User: A glutamate sits among the largely hydrophobic strands of this site, on the Tc1-like transposase DDE domain-containing protein from Actinomycetes. How does the nanobody meet it?

Target sequence: MNTRAWIVFLDESGVSLLPQVRRAYAPRGRTPHLRHRLNWKRASMAAALGYHATDPDRGPRLCFHLKPGSYDTAALIDVLEQVKVFYPGEPVILVWDGLSAHWSRAMRAWVAEQGWLTLERLPAYAPELNPVELLWSSLKKRELANPAGDHLADVADATEQGIHRINHHQHLPWSYLAHTGLTIHPPHPPNLRKDQ

Starting nanobody: QVQLVESGGGLVQPGGSLRLSCAASGFTLYDSLTYWVRQAPGKGPEWLSHMQSNGDSTKYTDSVKGRFTISRDNAKNTLYLQMNSLKPDDTAVYYCVALPFTPGIRQYWGQGTQVTVSS

Structure prediction before any mutation:
Amino acid sequence: MNTRAWIVFLDESGVSLLPQVRRAYAPRGRTPHLRHRLNWKRASMAAALGYHATDPDRGPRLCFHLKPGSYDTAALIDVLEQVKVFYPGEPVILVWDGLSAHWSRAMRAWVAEQGWLTLERLPAYAPELNPVELLWSSLKKRELANPAGDHLADVADATEQGIHRINHHQHLPWSYLAHTGLTIHPPHPPNLRKDQ
Amino acid sequence: QVQLVESGGGLVQPGGSLRLSCAASGFTLYDSLTYWVRQAPGKGPEWLSHMQSNGDSTKYTDSVKGRFTISRDNAKNTLYLQMNSLKPDDTAVYYCVALPFTPGIRQYWGQGTQVTVSS
Repeated sequence: MNTRAWIVFLDESGVSLLPQVRRAYAPRGRTPHLRHRLNWKRASMAAALGYHATDPDRGPRLCFHLKPGSYDTAALIDVLEQVKVFYPGEPVILVWDGLSAHWSRAMRAWVAEQGWLTLERLPAYAPELNPVELLWSSLKKRELANPAGDHLADVADATEQGIHRINHHQHLPWSYLAHTGLTIHPPHPPNLRKDQ
Repeated sequence: QVQLVESGGGLVQPGGSLRLSCAASGFTLYDSLTYWVRQAPGKGPEWLSHMQSNGDSTKYTDSVKGRFTISRDNAKNTLYLQMNSLKPDDTAVYYCVALPFTPGIRQYWGQGTQVTVSS
């Protein structure tokens, strides 16, 4: 229905496919070929945490994307097409930082054609206002703490476990928002909840 | 010290116009996510309109598109909703909402202003 605007925070994070090199202590005379397998590939994640603009009883929603390499404007547009499908028929106010790919000429041209989407820029002095940063900390401390594999599929499996954990514990996205110091819903706005 | 105060509501005949104002104090609207919401009798809250914080773009829900216009005066720290071609279905309490992008500052709702469209 036309009452369904969402405030969606989006951020990207890099993921190394390799732990720190431990073979720097390799015994003399041994070729440390295991370091080559551990050291040269990267993936990037994008996450969009959505909070309903008017109804706190509508729980948070998490949309996630993983790709090899890094995000440019074209790749970010692909992420936003996924967000569009994730919020069908609903206006989205997307909040992200001032990175050049987020505000490029191509991005602004594409967004101008999206009747459902408005971009908002987080201030440069306050990157900690994005609750997705806390989601990254949670994933990197738990499911991604020590990825052993050298394939994107290993990272994908670990992040899927982490996303499942977060989706199973709906208090976590609210906790991430609370840690930023932002509060999207007061405890009870005047007169808006009298029928509930 | 933080406050949003709506004004400009009232009784108007169908086809009439009203301009709602939302004066903010204790924070600045241009560093905030701001929008208008209404709640009609017996219905849930309805998001109406949002203005991009830099002022470059506006969005509207379908039911008010073409009739309502959101605007902002940064010097007066005031958000506006110009409502034209009003219909009985527009009868509701209208609220402005702001979320300042400042740590420790919560989302704020005004107390609302009643709009009644009736012949």

Model: That is target E120, which hydrogen-bonds to binder H50 and S53 in CDR2, numbering sequentially along each chain. CDR3 reaches target V95, L122, P123 and the loop around T183. All structures and outcomes here are computed predictions, with nothing measured in a lab.

User: What does S53V/S57V/T102L do? Binder S53 bonds to target E120 through backbone and side chain, while S57 grazes target T118 and T102 grazes L129 and L182.

Model: It scores below the starting design, which remains the incumbent. The model cannot place the variant reliably. Valine lacks serine's hydroxyl, a plausible cost beside E120, but any of the replacements could be responsible.

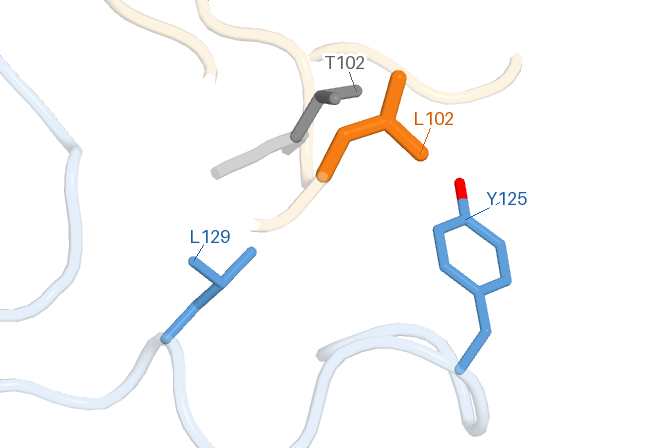
T102L near target Y125 and L129, with the old side chain gray, the new one orange and target residues blue. Throughout, dashed lines are the polar contacts of just the one model drawn; the text follows the consensus of the predictions, so the two can differ.

User: How about F101W/T102R/G104K? Binder F101 rests on target V95, L122 and P123, T102 has those light contacts, and G104 makes a backbone bond with target G181.

Model: Predicted binding is stronger, and this becomes the incumbent. W101 keeps phenylalanine's partners and adds target L129. R102 lies against target Y125 and hydrogen-bonds to it, binder D31 also bonds to Y125, and K104 has no stable contact. A larger ring and a longer polar side chain may cover this patch better, though the step cannot apportion credit.

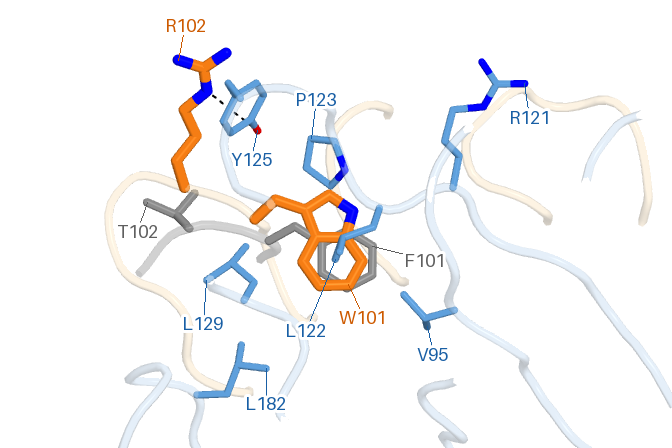
F101W and T102R among target V95, L122, P123, Y125 and L129.

User: And N54R, where the binder's asparagine has no lasting contact with the target?

Model: The variant is less likely to bind, by the model, so the incumbent stays. Arginine finds no partner either. Elsewhere, binder L33 gains contact with target E120 while Q52 stops packing against L119, among other shifts that do not clearly explain the drop.

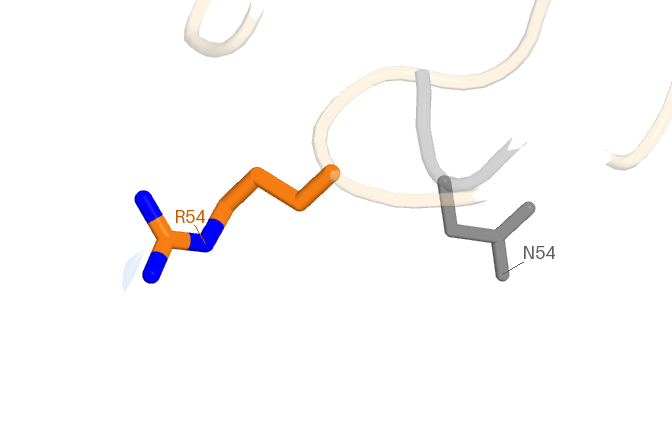
N54R, with no target residue close enough to draw.

User: In D31E/S53P, binder D31 starts out bonded to target Y125, and S53 to E120. What happens?

Model: It scores far below the incumbent, with no trustworthy pose. Proline has neither a backbone NH nor a hydroxyl to offer E120, which is the likelier problem, although the longer acid at 31 may contribute.

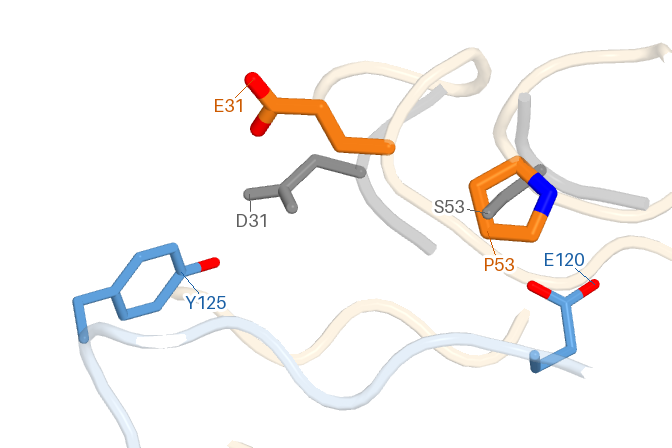
S53P and D31E laid onto the earlier pose, beside target E120 and Y125.

User: What about N54R/K59L? Binder N54 is still without a partner, and K59 touches target G115 and bonds to the backbone of L117.

Model: This pair scores above the incumbent and replaces it. L59 settles against target P91, W116 and L117, while R54 has no steady contact. The gain comes despite lost bonds from binder D31 to Y125 and H50 to E120. Since N54R alone was unfavorable, leucine probably drives it, suiting this nonpolar patch better than a charged lysine.

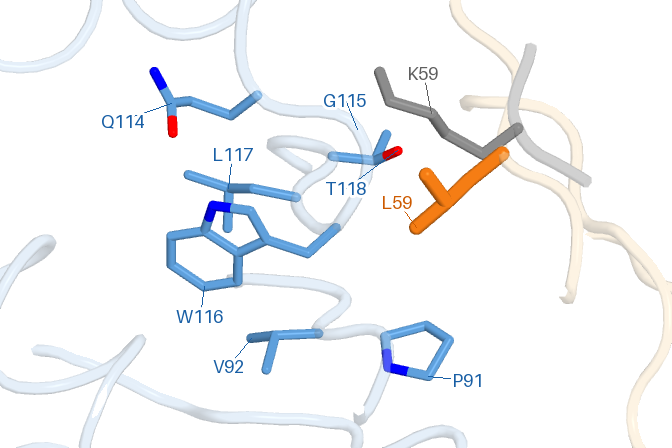
K59L beside target P91, G115, W116 and L117.

User: Consider Y35R/Q52V. Binder Y35 brushes target A53, and Q52 lies on T118 and bonds to the backbone of L119.

Model: Predicted binding is much weaker, and no reliable pose emerges. Valine cannot make glutamine's side-chain bond, and arginine brings charge to a mostly nonpolar area. Either could account for the loss.

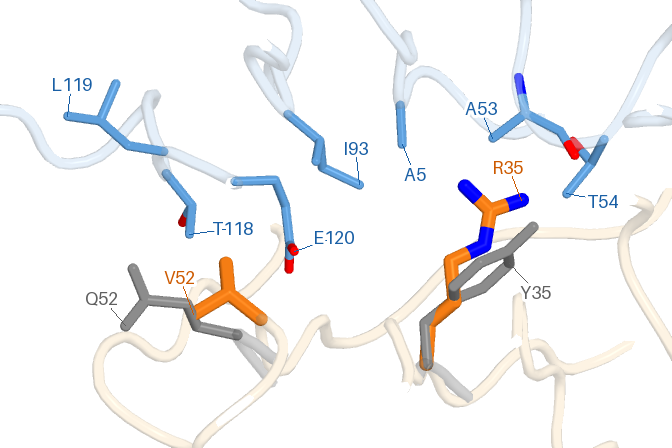
Q52V and Y35R laid onto the earlier pose, near target A53, I93, T118 and L119.

User: How does Y35D fare, given that tyrosine's light touch on target A53?

Model: By the model, it is far less likely to bind. The pose moves, and D35 only skims target I93. The tyrosine seems to matter more than its contact suggests, perhaps by filling space where a charge is poorly tolerated.

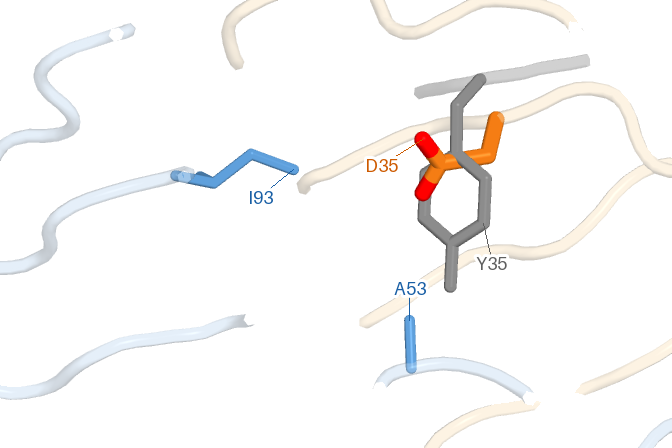
Y35D near target A53 and I93.

User: Take S53P/L99K, with binder S53 bonded to target E120 and L99 just reaching T183.

Model: The incumbent stays, as this scores far below it and cannot be placed with confidence. Proline again removes the donors facing E120, so the result says little about lysine at 99 by itself.

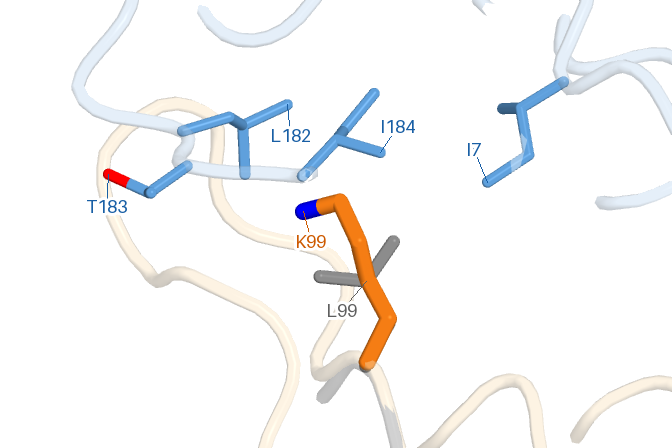
L99K laid onto the earlier pose, near target I7, L182, T183 and I184.

User: What does Q52H do to the binder glutamine that touches target T118 and bonds to the L119 backbone?

Model: Predicted binding becomes much weaker, with no dependable pose. Histidine can hydrogen-bond, but its rigid ring may not reach the strand as glutamine does. Together with the valine variant, this suggests a need for glutamine's particular length and amide.

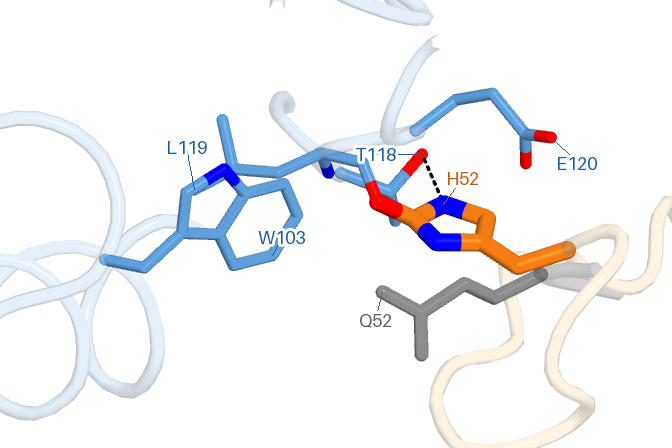
Q52H near target W103, T118, L119 and E120.

User: And S53D on its own, replacing the serine that bonds to target E120?

Model: It scores far below the incumbent, and the model finds no convincing arrangement. This step isolates position 53. Aspartate removes the hydroxyl donor, as valine and proline do, and probably also repels the glutamate.

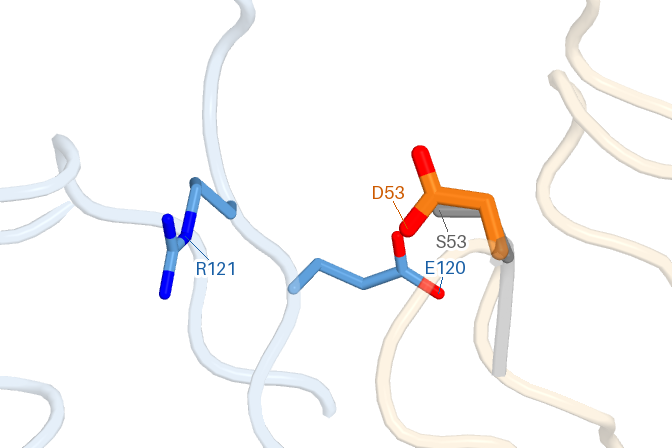
S53D laid onto the earlier pose, beside target E120 and R121.

User: What of W101I/Q107W? Binder W101 now contacts target F9, V95, E120 and P123, with bonds to E120 and Y125. Q107 bonds to the backbones of target T183 and I184 and leans on I184.

Model: The model makes it far less likely to bind and offers no reliable pose. Losing the broad ring at 101 or crowding the target loop at 107 could each explain that.

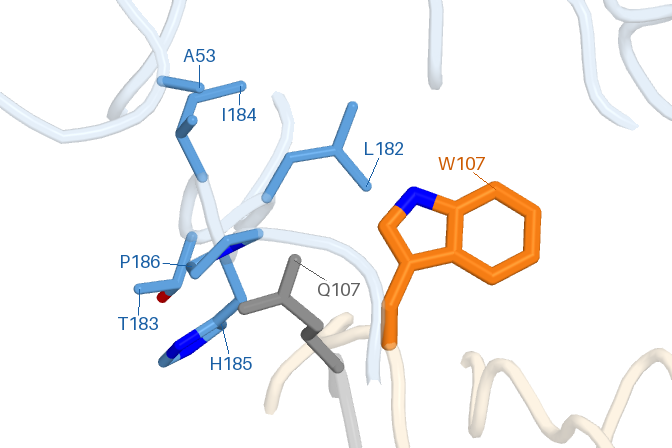
Q107W near target A53, T183, I184 and P186.

User: How does I105L go? The binder's isoleucine lightly touches target G181, L182 and T183.

Model: It scores above the incumbent and is carried forward. L105 itself only grazes G181. Farther away, binder H50 regains its bond to target E120 and L59 adds T118, while L33 leaves E120. The benefit may be an indirect change in seating, since local contacts do not explain it.

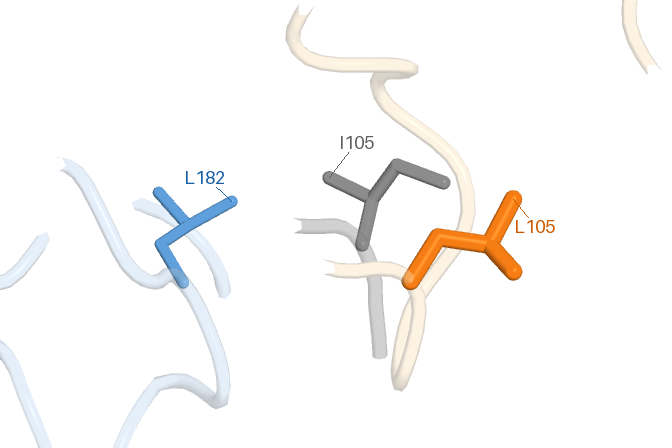
I105L beside target L182.

User: And P103N, where the binder's proline skims target E128 and L129?

Model: Predicted binding is stronger, making this the new incumbent. N103 has no steady contact, but neighboring K104 now packs against target L129. Binder L33 returns to E120 and P45 reaches L192, while contacts with target I7, A53 and T54 are lost. Removing proline's constraint may let CDR3 settle differently.

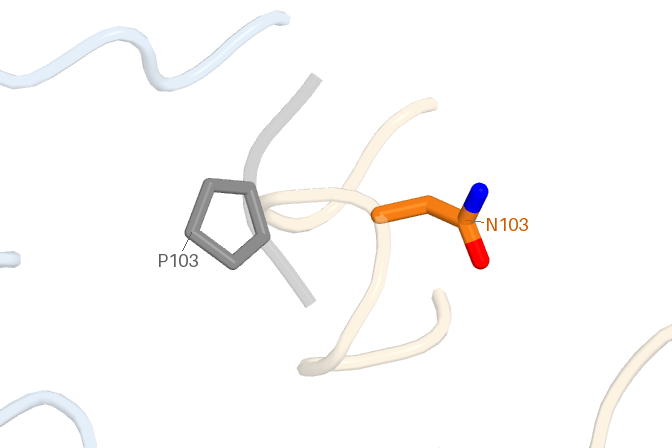
P103N with the old binder laid onto the new pose and no target residue near enough to draw.

User: What happens with W101L? Here the binder's tryptophan covers target V95, L122, P123 and L129.

Model: It falls far below the incumbent. The pose shifts, leucine makes only glancing contacts around that patch, and binder D31 loses a bond to target Y125. Hydrophobicity alone appears insufficient: phenylalanine and tryptophan both pack here, whereas the leucine and isoleucine variants fare badly.

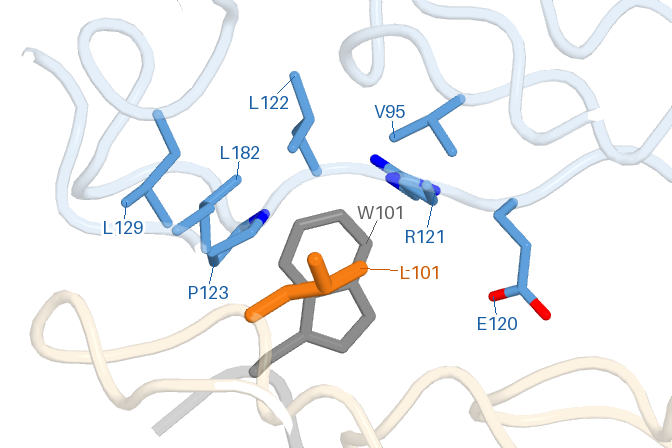
W101L among target V95, L122, P123 and L129.

User: How about S53G/R106K, with binder S53 bonded to target E120 and R106 brushing T183?

Model: Predicted binding is much weaker, and the pose is uncertain. Glycine keeps a backbone NH but lacks the hydroxyl, like every other replacement tried at 53. That looks more costly than the conservative R106K, though the two are not separated.

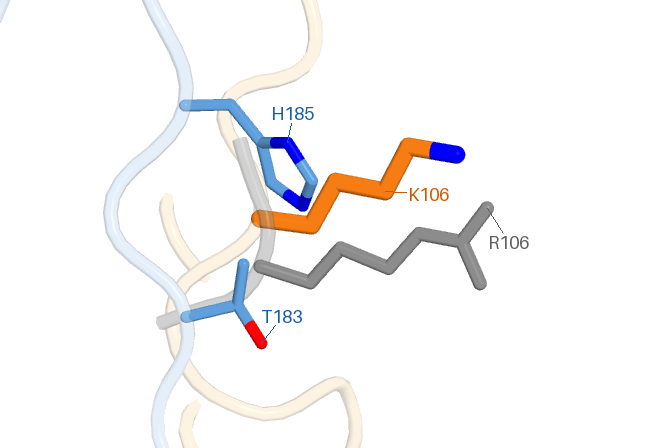
R106K near target T183 and H185.

User: Which design is best overall, and what does this target want?

Model: The best carries N54R/K59L/F101W/T102R/P103N/G104K/I105L. It scores far above the start, with a confidently predicted interface.

Final nanobody: QVQLVESGGGLVQPGGSLRLSCAASGFTLYDSLTYWVRQAPGKGPEWLSHMQSRGDSTLYTDSVKGRFTISRDNAKNTLYLQMNSLKPDDTAVYYCVALPWRNKLRQYWGQGTQVTVSS

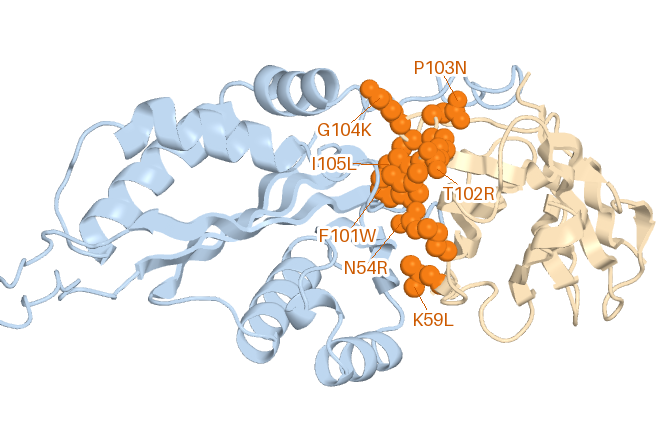
The final complex, with the target pale blue, the binder pale orange and changed side chains as orange spheres.

The predictions favor a precise polar fit to the target's strand, with binder S53 and H50 bonding to E120 and Q52 to the L119 backbone. On either side they favor nonpolar packing: a large aromatic at binder 101 over target V95, L122, P123 and L129, and leucine at 59 against target G115 to T118. Tyrosine at 35 suits target A53 and I93.

In the final model, binder D31 and R102 meet target Y125, R54 reaches R121 and P123, and K104 and L105 lie along the loop around L182, though their individual contributions are less certain. The predictions favor asparagine over proline at 103 and leucine over isoleucine at 105, apparently for indirect reasons. They argue against removing the hydroxyl at 53, replacing the glutamine at 52, putting a charge at 35, or shrinking 101 to an aliphatic side chain.